# Side-chain replacements in a nanobody against a putative pterin-4-alpha-carbinolamine dehydratase

A site that mixes nonpolar side chains with charged and amide groups asks a binder to cover the former without stranding the latter away from water or a polar partner. The helices and loops of the target, a putative bacterial pterin-4-alpha-carbinolamine dehydratase, present such a site.

Target sequence: MPAISKLPDADVTRELATLDGWIREGDKITREYKFADFVTAFSFMAGAALAAEKMDHHPEWFNVYNKVRVHLTTHDAGGISAFDFQLARTMDTQARRLLG

Starting nanobody: AVQLQASGGGFVQPGGSLRLSCAASGFTSSPAAMGWFRQAPGKEREFVSAIYWSIDATYYADSVKGRFTISRDNSKNTVYLQMNSLRAEDTATYYCAASTTPSPRFGYPEKADYWGQGTQVTVSS

A model of the two together, with the target as the first chain:
């Protein structure tokens, strides 16, 4: 049985306050990134995917042209965990390198 | 080379306490996660507790919550497991484990990168 547990609601609220662009949607945190074009959006996704794989924690995400919508949750925890915020920060760092 | 050395096991009566230690050496920096697993005779190795450096979080198996506390000494790359209110079912060989990745799946034994030697904990009246 996995030991990873979801964060209490108060902790989710506190962690979200440290981020820009992320909101809570049920048992997930969500952000939409908008890039200059498809090549830039895909470059973001490629870099983020490698970082996610290194963490063994992967997003649920969707891309249309220059937009990437990301949903983070921890299935083993049954909701939002500290690992989701770690990945969110990593993705934000990757995105900052590509946003003008 | 990474090495993990576990110690502190012993014989104790039900309701008693023990403190396990696991010293890690050979990491370039700190480990990403360290933790404890246990295995009783005839049973599979099971997760007990973990501590993560990057997210600064601790996790516990349901069977030990409220009784066991994991902590760390950053100056020594050492983790401790304070085991209180021990029960006969806590009898097992306790293994320290570590990972170089901050995987949320560290609680699965196959996700640990390194293992220490076991230390025996026996709880008997």
């Amino acid at each position: 049985m996995p030991a990873i547990s979801k964060l209490p609601d108060a902790d989710v609220t506190r962690e979200l306050a440290t981020l820009d662009g992320w909101i809570r949607e049920g048992d997930k945190i969500t952000r939409e990134y908008k890039f200059a074009d498809f090549v830039t959006a895909f470059s973001f996704m490629a870099g983020a995917a490698l970082a996610a794989e290194k963490m063994d924690h992967h997003p649920e995400w969707f891309n249309v042209y220059n937009k990437v919508r990301v949903h983070l949750t921890t299935h083993d925890a049954g909701g939002i965990s500290a690992f989701d915020f770690q990945l969110a920060r990593t993705m934000d760092t990757q995105a900052r390198r590509l946003l003008g | 080379a990474v090495q993990l050395q576990a110690s502190g096991g012993g014989f104790v009566q039900p309701g008693g306490s023990l403190r396990l230690s696991c010293a890690a050496s050979g990491f370039t920096s700190s480990p990403a996660a360290m933790g404890w697993f246990r295995q009783a005779p005839g049973k599979e190795r099971e997760f007990v507790s973990a501590i993560y450096w990057s997210i600064d979080a601790t996790y516990y198996a349901d069977s030990v919550k409220g009784r066991f506390t994991i902590s760390r000494d950053n100056s020594k790359n050492t983790v401790y497991l304070q085991m209180n209110s021990l029960r006969a079912e806590d009898t097992a060989t306790y293994y320290c484990a570590a990972s170089t990745t901050p995987s949320p799946r560290f609680g699965y034994p196959e996700k640990a990168d390194y293992w220490g030697q076991g230390t025996q904990v026996t709880v008997s009246s």

All structures and outcomes here are computed, and none is measured. Numbering runs sequentially along each chain, not by an antibody scheme. Each round alters the working design, the best so far. Replacements always refer to the binder.

## CDR2 and CDR3 around target F83 and D56

Round 1 makes Y52V+S103N. Binder Y52 rests against target F83, and binder S103 hydrogen-bonds to target D56. For this variant, we expect binding to be far weaker than that of the starting design, which is kept. No reliable pose emerges. The loss of aromatic surface or a disturbed hydrogen bond could be responsible.

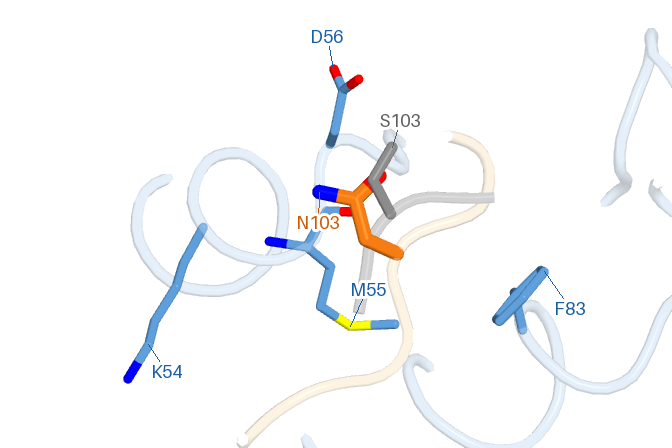
S103N beside target K54, M55, D56 and F83, with the old side chain gray, the new one orange and target residues blue. These views use one predicted model apiece and draw its polar contacts as dashes; the text counts only contacts that most of the models share.

Round 2 makes S54E+P104I. Binder S54 hydrogen-bonds to target Q86, while binder P104 touches target H57 and F83. In silico, the pair should raise affinity, and it is carried forward. E54 keeps the hydrogen bond and also lies against Q86. I104 adds target I4 and D56 and forms a main-chain hydrogen bond with target M55, although binder R105 loses its bond to the D56 backbone. Both the added surface and a backbone NH, which proline lacks, may contribute.

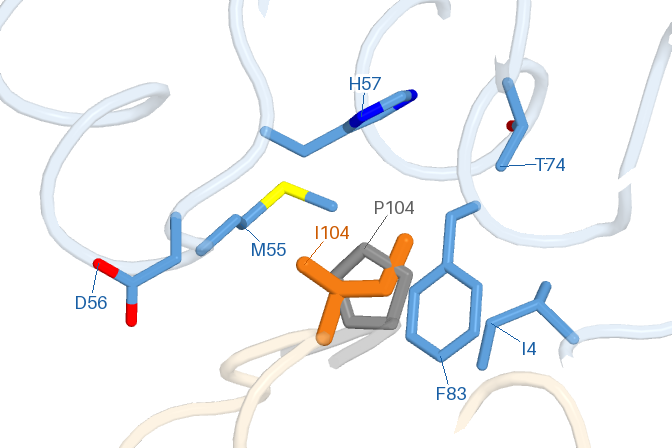
P104I among target I4, M55, D56, H57 and F83.

Round 3 makes I55M, at a CDR2 residue touching target A82, F83 and Q86. The predicted verdict is a gain, and the replacement joins the working design. Methionine touches the same residues, while binder I104 loses target H57, so the contacts do not explain the improvement. A longer, unbranched chain may settle more easily against the helix.

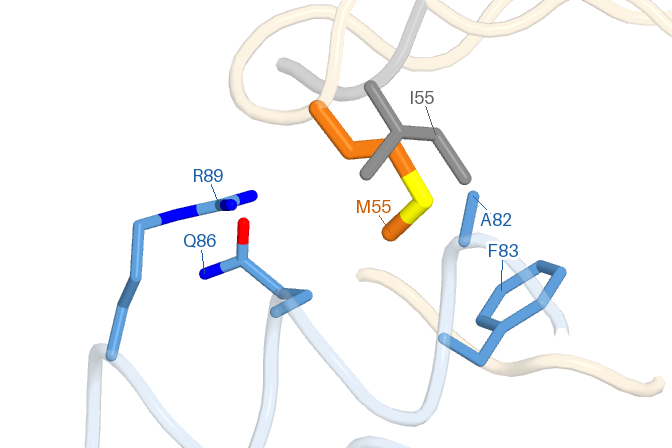
I55M beside target A82, F83, Q86 and R89.

Round 4 makes Y52L+Y59I. Both binder tyrosines touch target F83, and Y59 also meets target I4. Once these replacements are made, the modelled interaction is weakened, and they are dropped. L52 retains F83, but I59 trades both partners for target P2. Binder M55 loses F83 and Q86 while reaching target E15, and binder E54 gains a salt bridge to target R89. Poorer coverage of F83 plausibly outweighs the additions.

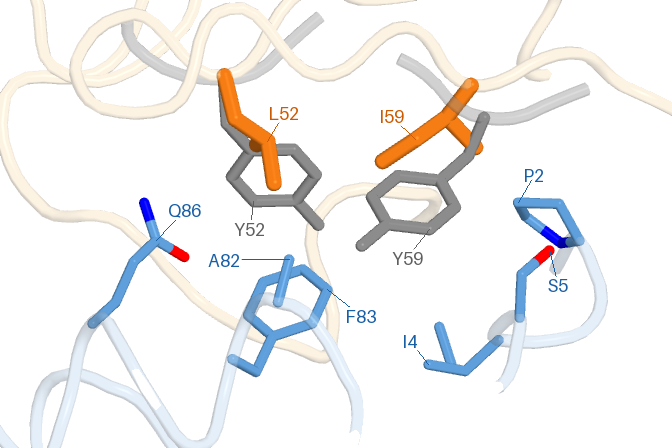
Y59I and Y52L near target P2, I4, A82, F83 and Q86.

Round 5 makes Y52L+I104P. Binder Y52 touches target F83; binder I104 meets target I4, D56 and F83 and bonds to the backbone of target M55. The computed effect is strongly unfavorable for binding, and the working design stands. The complex cannot be placed with confidence. Proline cannot donate a backbone hydrogen bond, a possible cause, though the two replacements are not separated here.

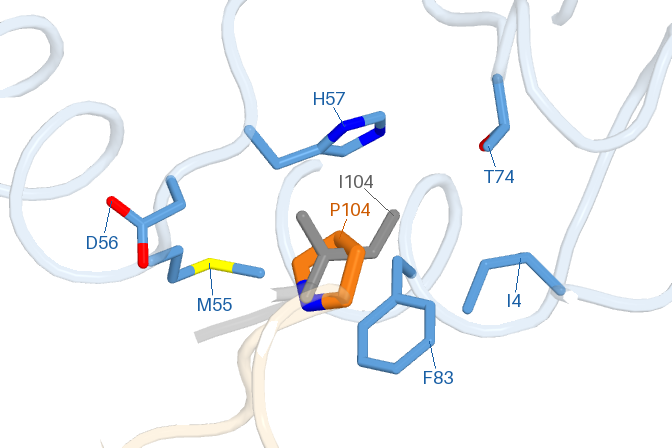
I104P among target I4, M55, D56, H57 and F83.

Round 6 makes Y59W+S103N. Binder Y59 lies against target I4 and F83, and binder S103 bonds to target D56. We expect this variant to bind far more weakly than the working design, and it is discarded. There is no dependable pose to inspect. S103N is shared with round 1, which casts suspicion on it without clearing the bulkier tryptophan.

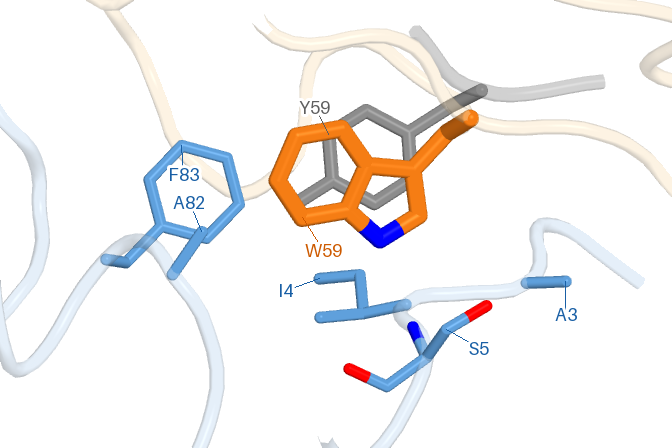
Y59W near target A3, I4, S5, A82 and F83.

Round 7 makes A33M+Y52L. Binder A33, in CDR1, has no steady target contact, and binder Y52 touches target F83. In silico, affinity should rise, and both replacements are retained. M33 reaches F83, while L52 spans target A82, F83 and Q86. Binder M55 exchanges F83 for target E15 and F85, and binder E54 forms a salt bridge with target R89. Since Y52L also appears in two losing pairs, its value seems to depend on its partner: M33 may fill space that the tyrosine vacates.

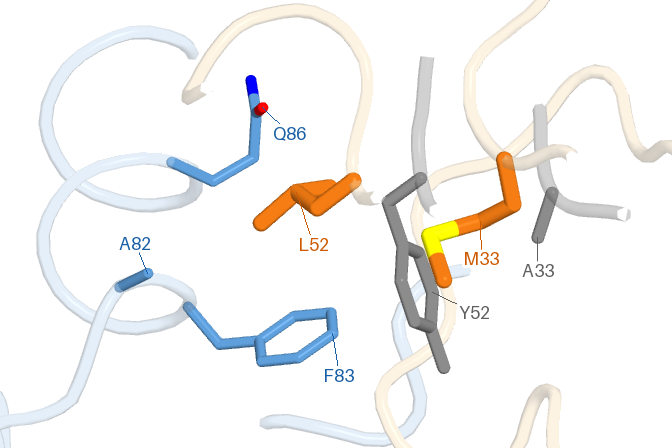
Y52L and A33M beside target A82, F83 and Q86.

## CDR2 on the target helix from A82 to R89

Round 8 makes M55T. Binder M55 now lies across target E15, A82, F85, Q86 and R89. The prediction is a large loss, so methionine stays. Threonine loses F85 and only grazes the others. It is probably too short to span this surface.

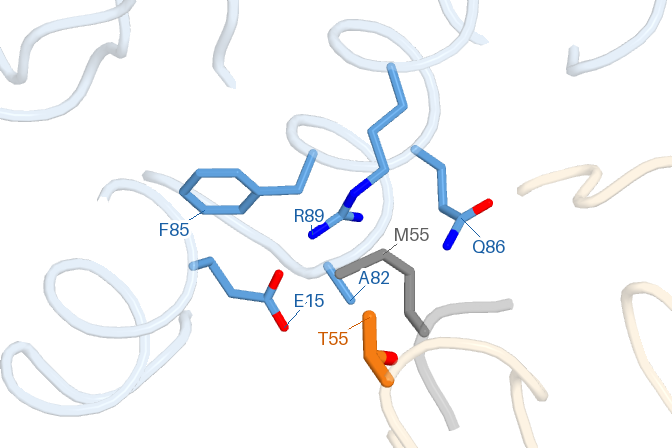
M55T facing target E15, A82, F85, Q86 and R89.

Round 9 makes L52F, where leucine touches target A82, F83 and Q86. With this replacement, the predicted interaction is severely undermined, and leucine is kept. Phenylalanine meets the same residues, but binder E54 loses its hydrogen bond and packing with Q86, and binder P102 loses target M55. The rigid ring may displace its neighbors.

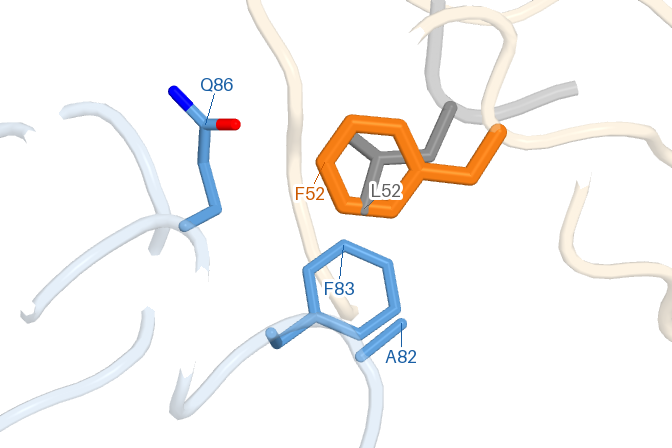
L52F beside target A82, F83 and Q86.

## The rim near the target N-terminus

Round 10 makes A32G+G107S. Binder A32 has no lasting target contact, and binder G107 only brushes target P2. The computed effect is favorable for binding, and both enter the working design. S107 now sits against P2, while G32 remains out of contact. Closer packing at the rim or altered CDR1 flexibility could account for the gain.

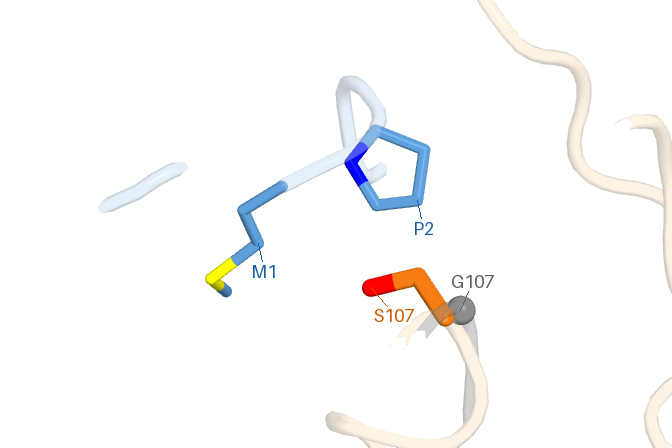
G107S beside target M1 and P2.

## Polar contacts at target D56, Q86 and R89

Round 11 makes E54R+T101Y. Binder E54 lies against and hydrogen-bonds to target Q86 and pairs with target R89; binder T101 touches target K54. For this variant, we expect weaker binding, and neither replacement is kept. Y101 contacts target A51, K54 and M55 and bonds to the A51 backbone. However, R54 puts positive charge beside R89, and binder M55 loses Q86 and R89. Repulsion in place of a salt bridge likely outweighs the tyrosine's new contacts.

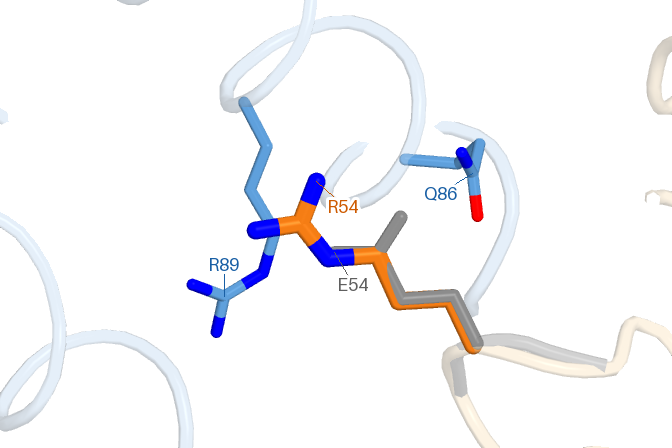
E54R beside target Q86 and R89.

Round 12 makes S103P, at the serine that hydrogen-bonds to target D56. In silico, it should lower affinity, so serine remains. Proline merely skims target K54, M55 and F83. The missing hydroxyl is a likely cause, and new contacts elsewhere, including a salt bridge from binder R105 to D56, apparently do not compensate.

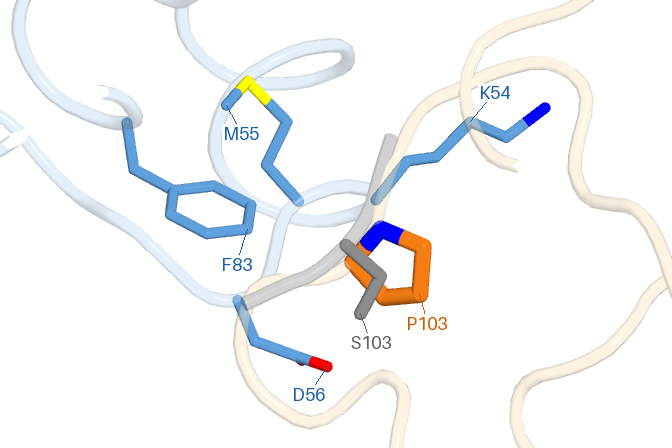
S103P near target K54, M55, D56 and F83.

Round 13 makes M33W+S103R. Binder M33 touches target F83, and binder S103 bonds to target D56. The modelled verdict is a large loss, and the pair is set aside. W33 makes no steady target contact. R103 bonds to the backbone of target K54 and touches target M55, but forms no salt bridge with D56 despite its charge. Either forfeited contact may matter.

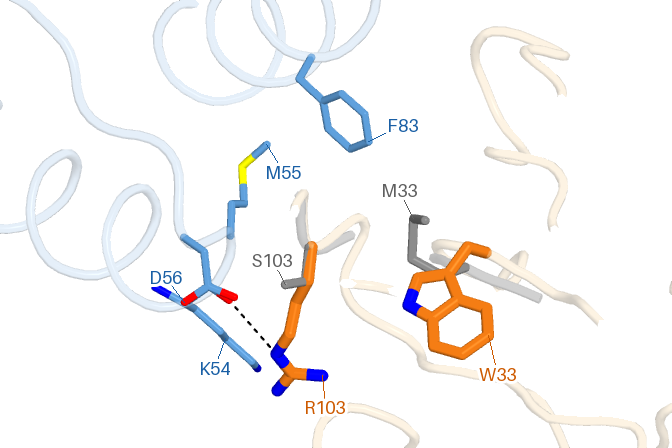
S103R and M33W with target K54, M55, D56 and F83.

Round 14 makes E54L, at the glutamate that engages target Q86 and R89. Once it is made, the predicted interaction is weakened, and glutamate is retained. Leucine still touches Q86 but offers neither hydrogen bond nor salt bridge, and binder M55 loses Q86 and R89. This single replacement suggests that packing alone cannot stand in for the carboxylate.

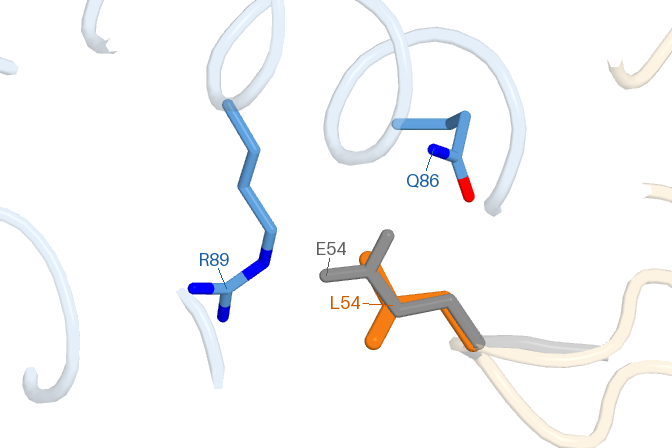
E54L beside target Q86 and R89.

Round 15 makes S103W, again at the binder's hydrogen bond to target D56. The predicted effect on binding is highly unfavorable, leaving the working design unchanged. No trustworthy arrangement of the complex is found. The indole probably cannot fit where serine does.

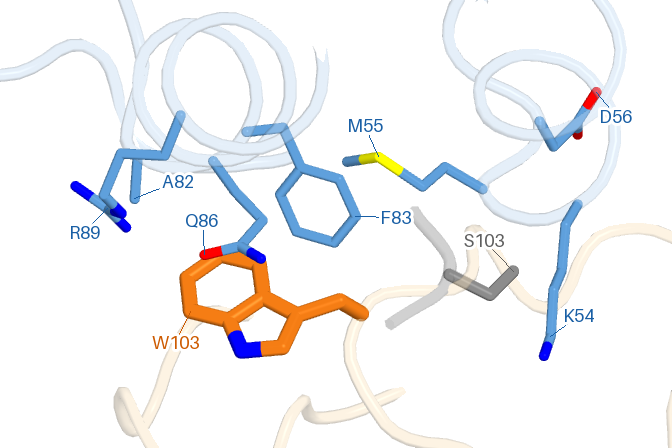
S103W with target K54, M55, D56, F83 and Q86.

## Nonpolar contacts along the helix and neighboring loops

Round 16 makes M55I+I104P, restoring two starting residues. Binder M55 covers target E15, A82, F85, Q86 and R89. Binder I104 touches target I4, D56, H57 and F83 and bonds to the backbone of target M55. We expect weaker binding than the working design's, and the reversions are not adopted. I55 gives up E15, while P104 gives up H57 and the backbone bond. Shorter reach and the missing NH may both contribute, consistent with rounds 2 and 3.

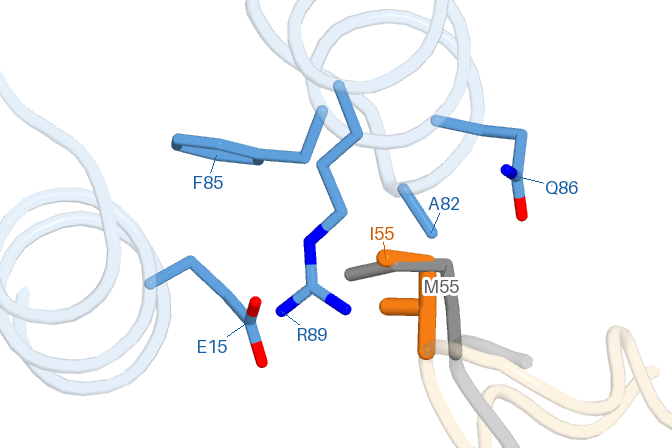
M55I facing target E15, A82, F85, Q86 and R89.

Round 17 makes M55T, now with binder G32 and S107 present. The methionine still spans target E15, A82, F85, Q86 and R89. In silico, affinity should fall sharply, and methionine is kept. Threonine again makes only glancing contacts and misses F85, and binder L52 loses Q86. The apparent need for length persists in this background.

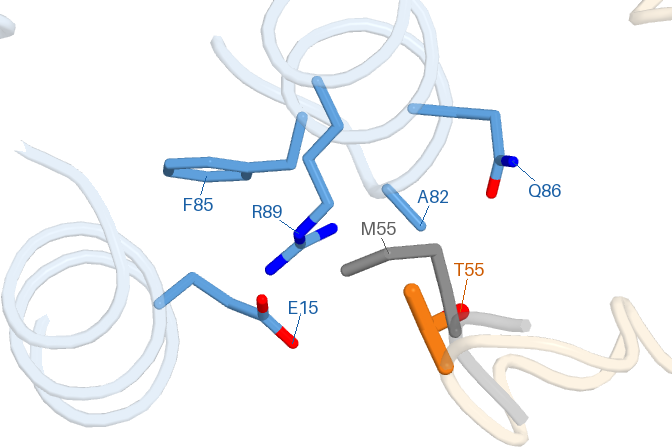
M55T near target E15, A82, F85, Q86 and R89.

Round 18 makes L52F+I104P. Binder L52 touches target A82, F83 and Q86; binder I104 meets target I4, D56, H57, F83 and the backbone of target M55. The computed verdict is a large loss, and both are dropped. Each new side chain keeps its packing partners, but the backbone bond disappears, binder E54 no longer lies against Q86, and binder M55 loses target F85. Crowding by phenylalanine could suffice, given round 9.

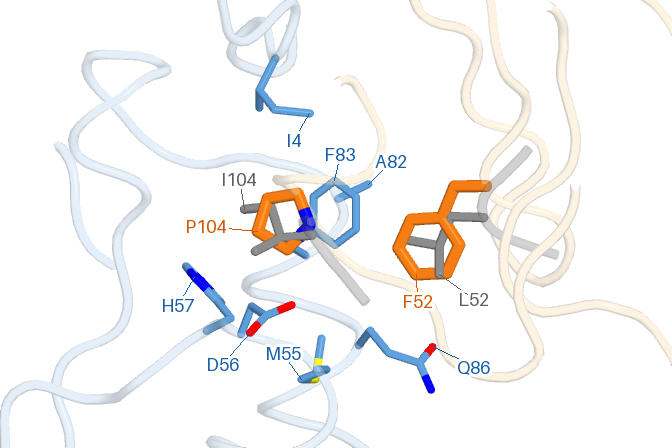
I104P and L52F among target I4, M55, D56, H57, F83 and Q86.

Round 19 makes L52F+E54V. Binder L52 rests on target A82, F83 and Q86, while binder E54 engages target Q86 and R89. With both in place, the modelled interaction is weakened, and the working design stands. F52 keeps leucine's partners, V54 scarcely reaches Q86, and binder M55 loses Q86 and R89. The lost polar bonds probably contribute, but the contacts do not explain why the penalty is milder than for L52F alone.

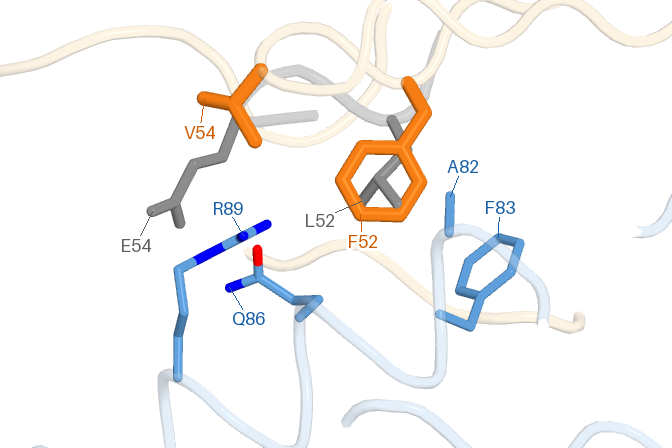
L52F and E54V beside target A82, F83, Q86 and R89.

## The whole interface

The best design is that of round 10, A32G+A33M+Y52L+S54E+I55M+P104I+G107S. It is predicted to bind far better than the starting nanobody, and its interface is modelled with confidence.

Final sequence: AVQLQASGGGFVQPGGSLRLSCAASGFTSSPGMMGWFRQAPGKEREFVSAILWEMDATYYADSVKGRFTISRDNSKNTVYLQMNSLRAEDTATYYCAASTTPSIRFSYPEKADYWGQGTQVTVSS

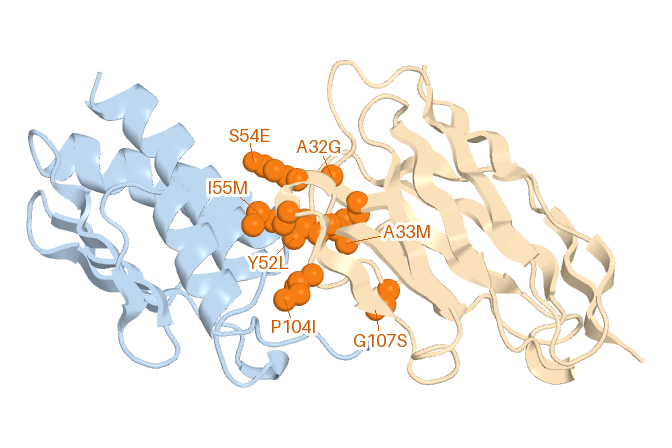
The final complex, with the target pale blue, the binder pale orange and side chains that differ from the start as orange spheres.

The predictions favor a binder that surrounds target F83 with nonpolar surface, here from M33, L52, Y59 and I104. Leucine at binder position 52 is favored together with methionine at 33, and isoleucine at 104 also permits a backbone bond to target M55, although it is never varied alone. Binder position 55 does best with a long, flexible methionine reaching target E15 and F85. Binder G32 and S107 are supported only as a pair.

For the polar contacts, the predictions favor glutamate at binder position 54, facing target Q86 and R89, and a small serine at 103, bonding to target D56. Binder K111 also pairs with D56 but is not varied. The binder replacements to avoid are phenylalanine at 52, positive or nonpolar residues at 54, shorter branched residues at 55, proline or larger side chains at 103 and, on evidence from paired replacements only, proline at 104 and isoleucine or tryptophan at 59.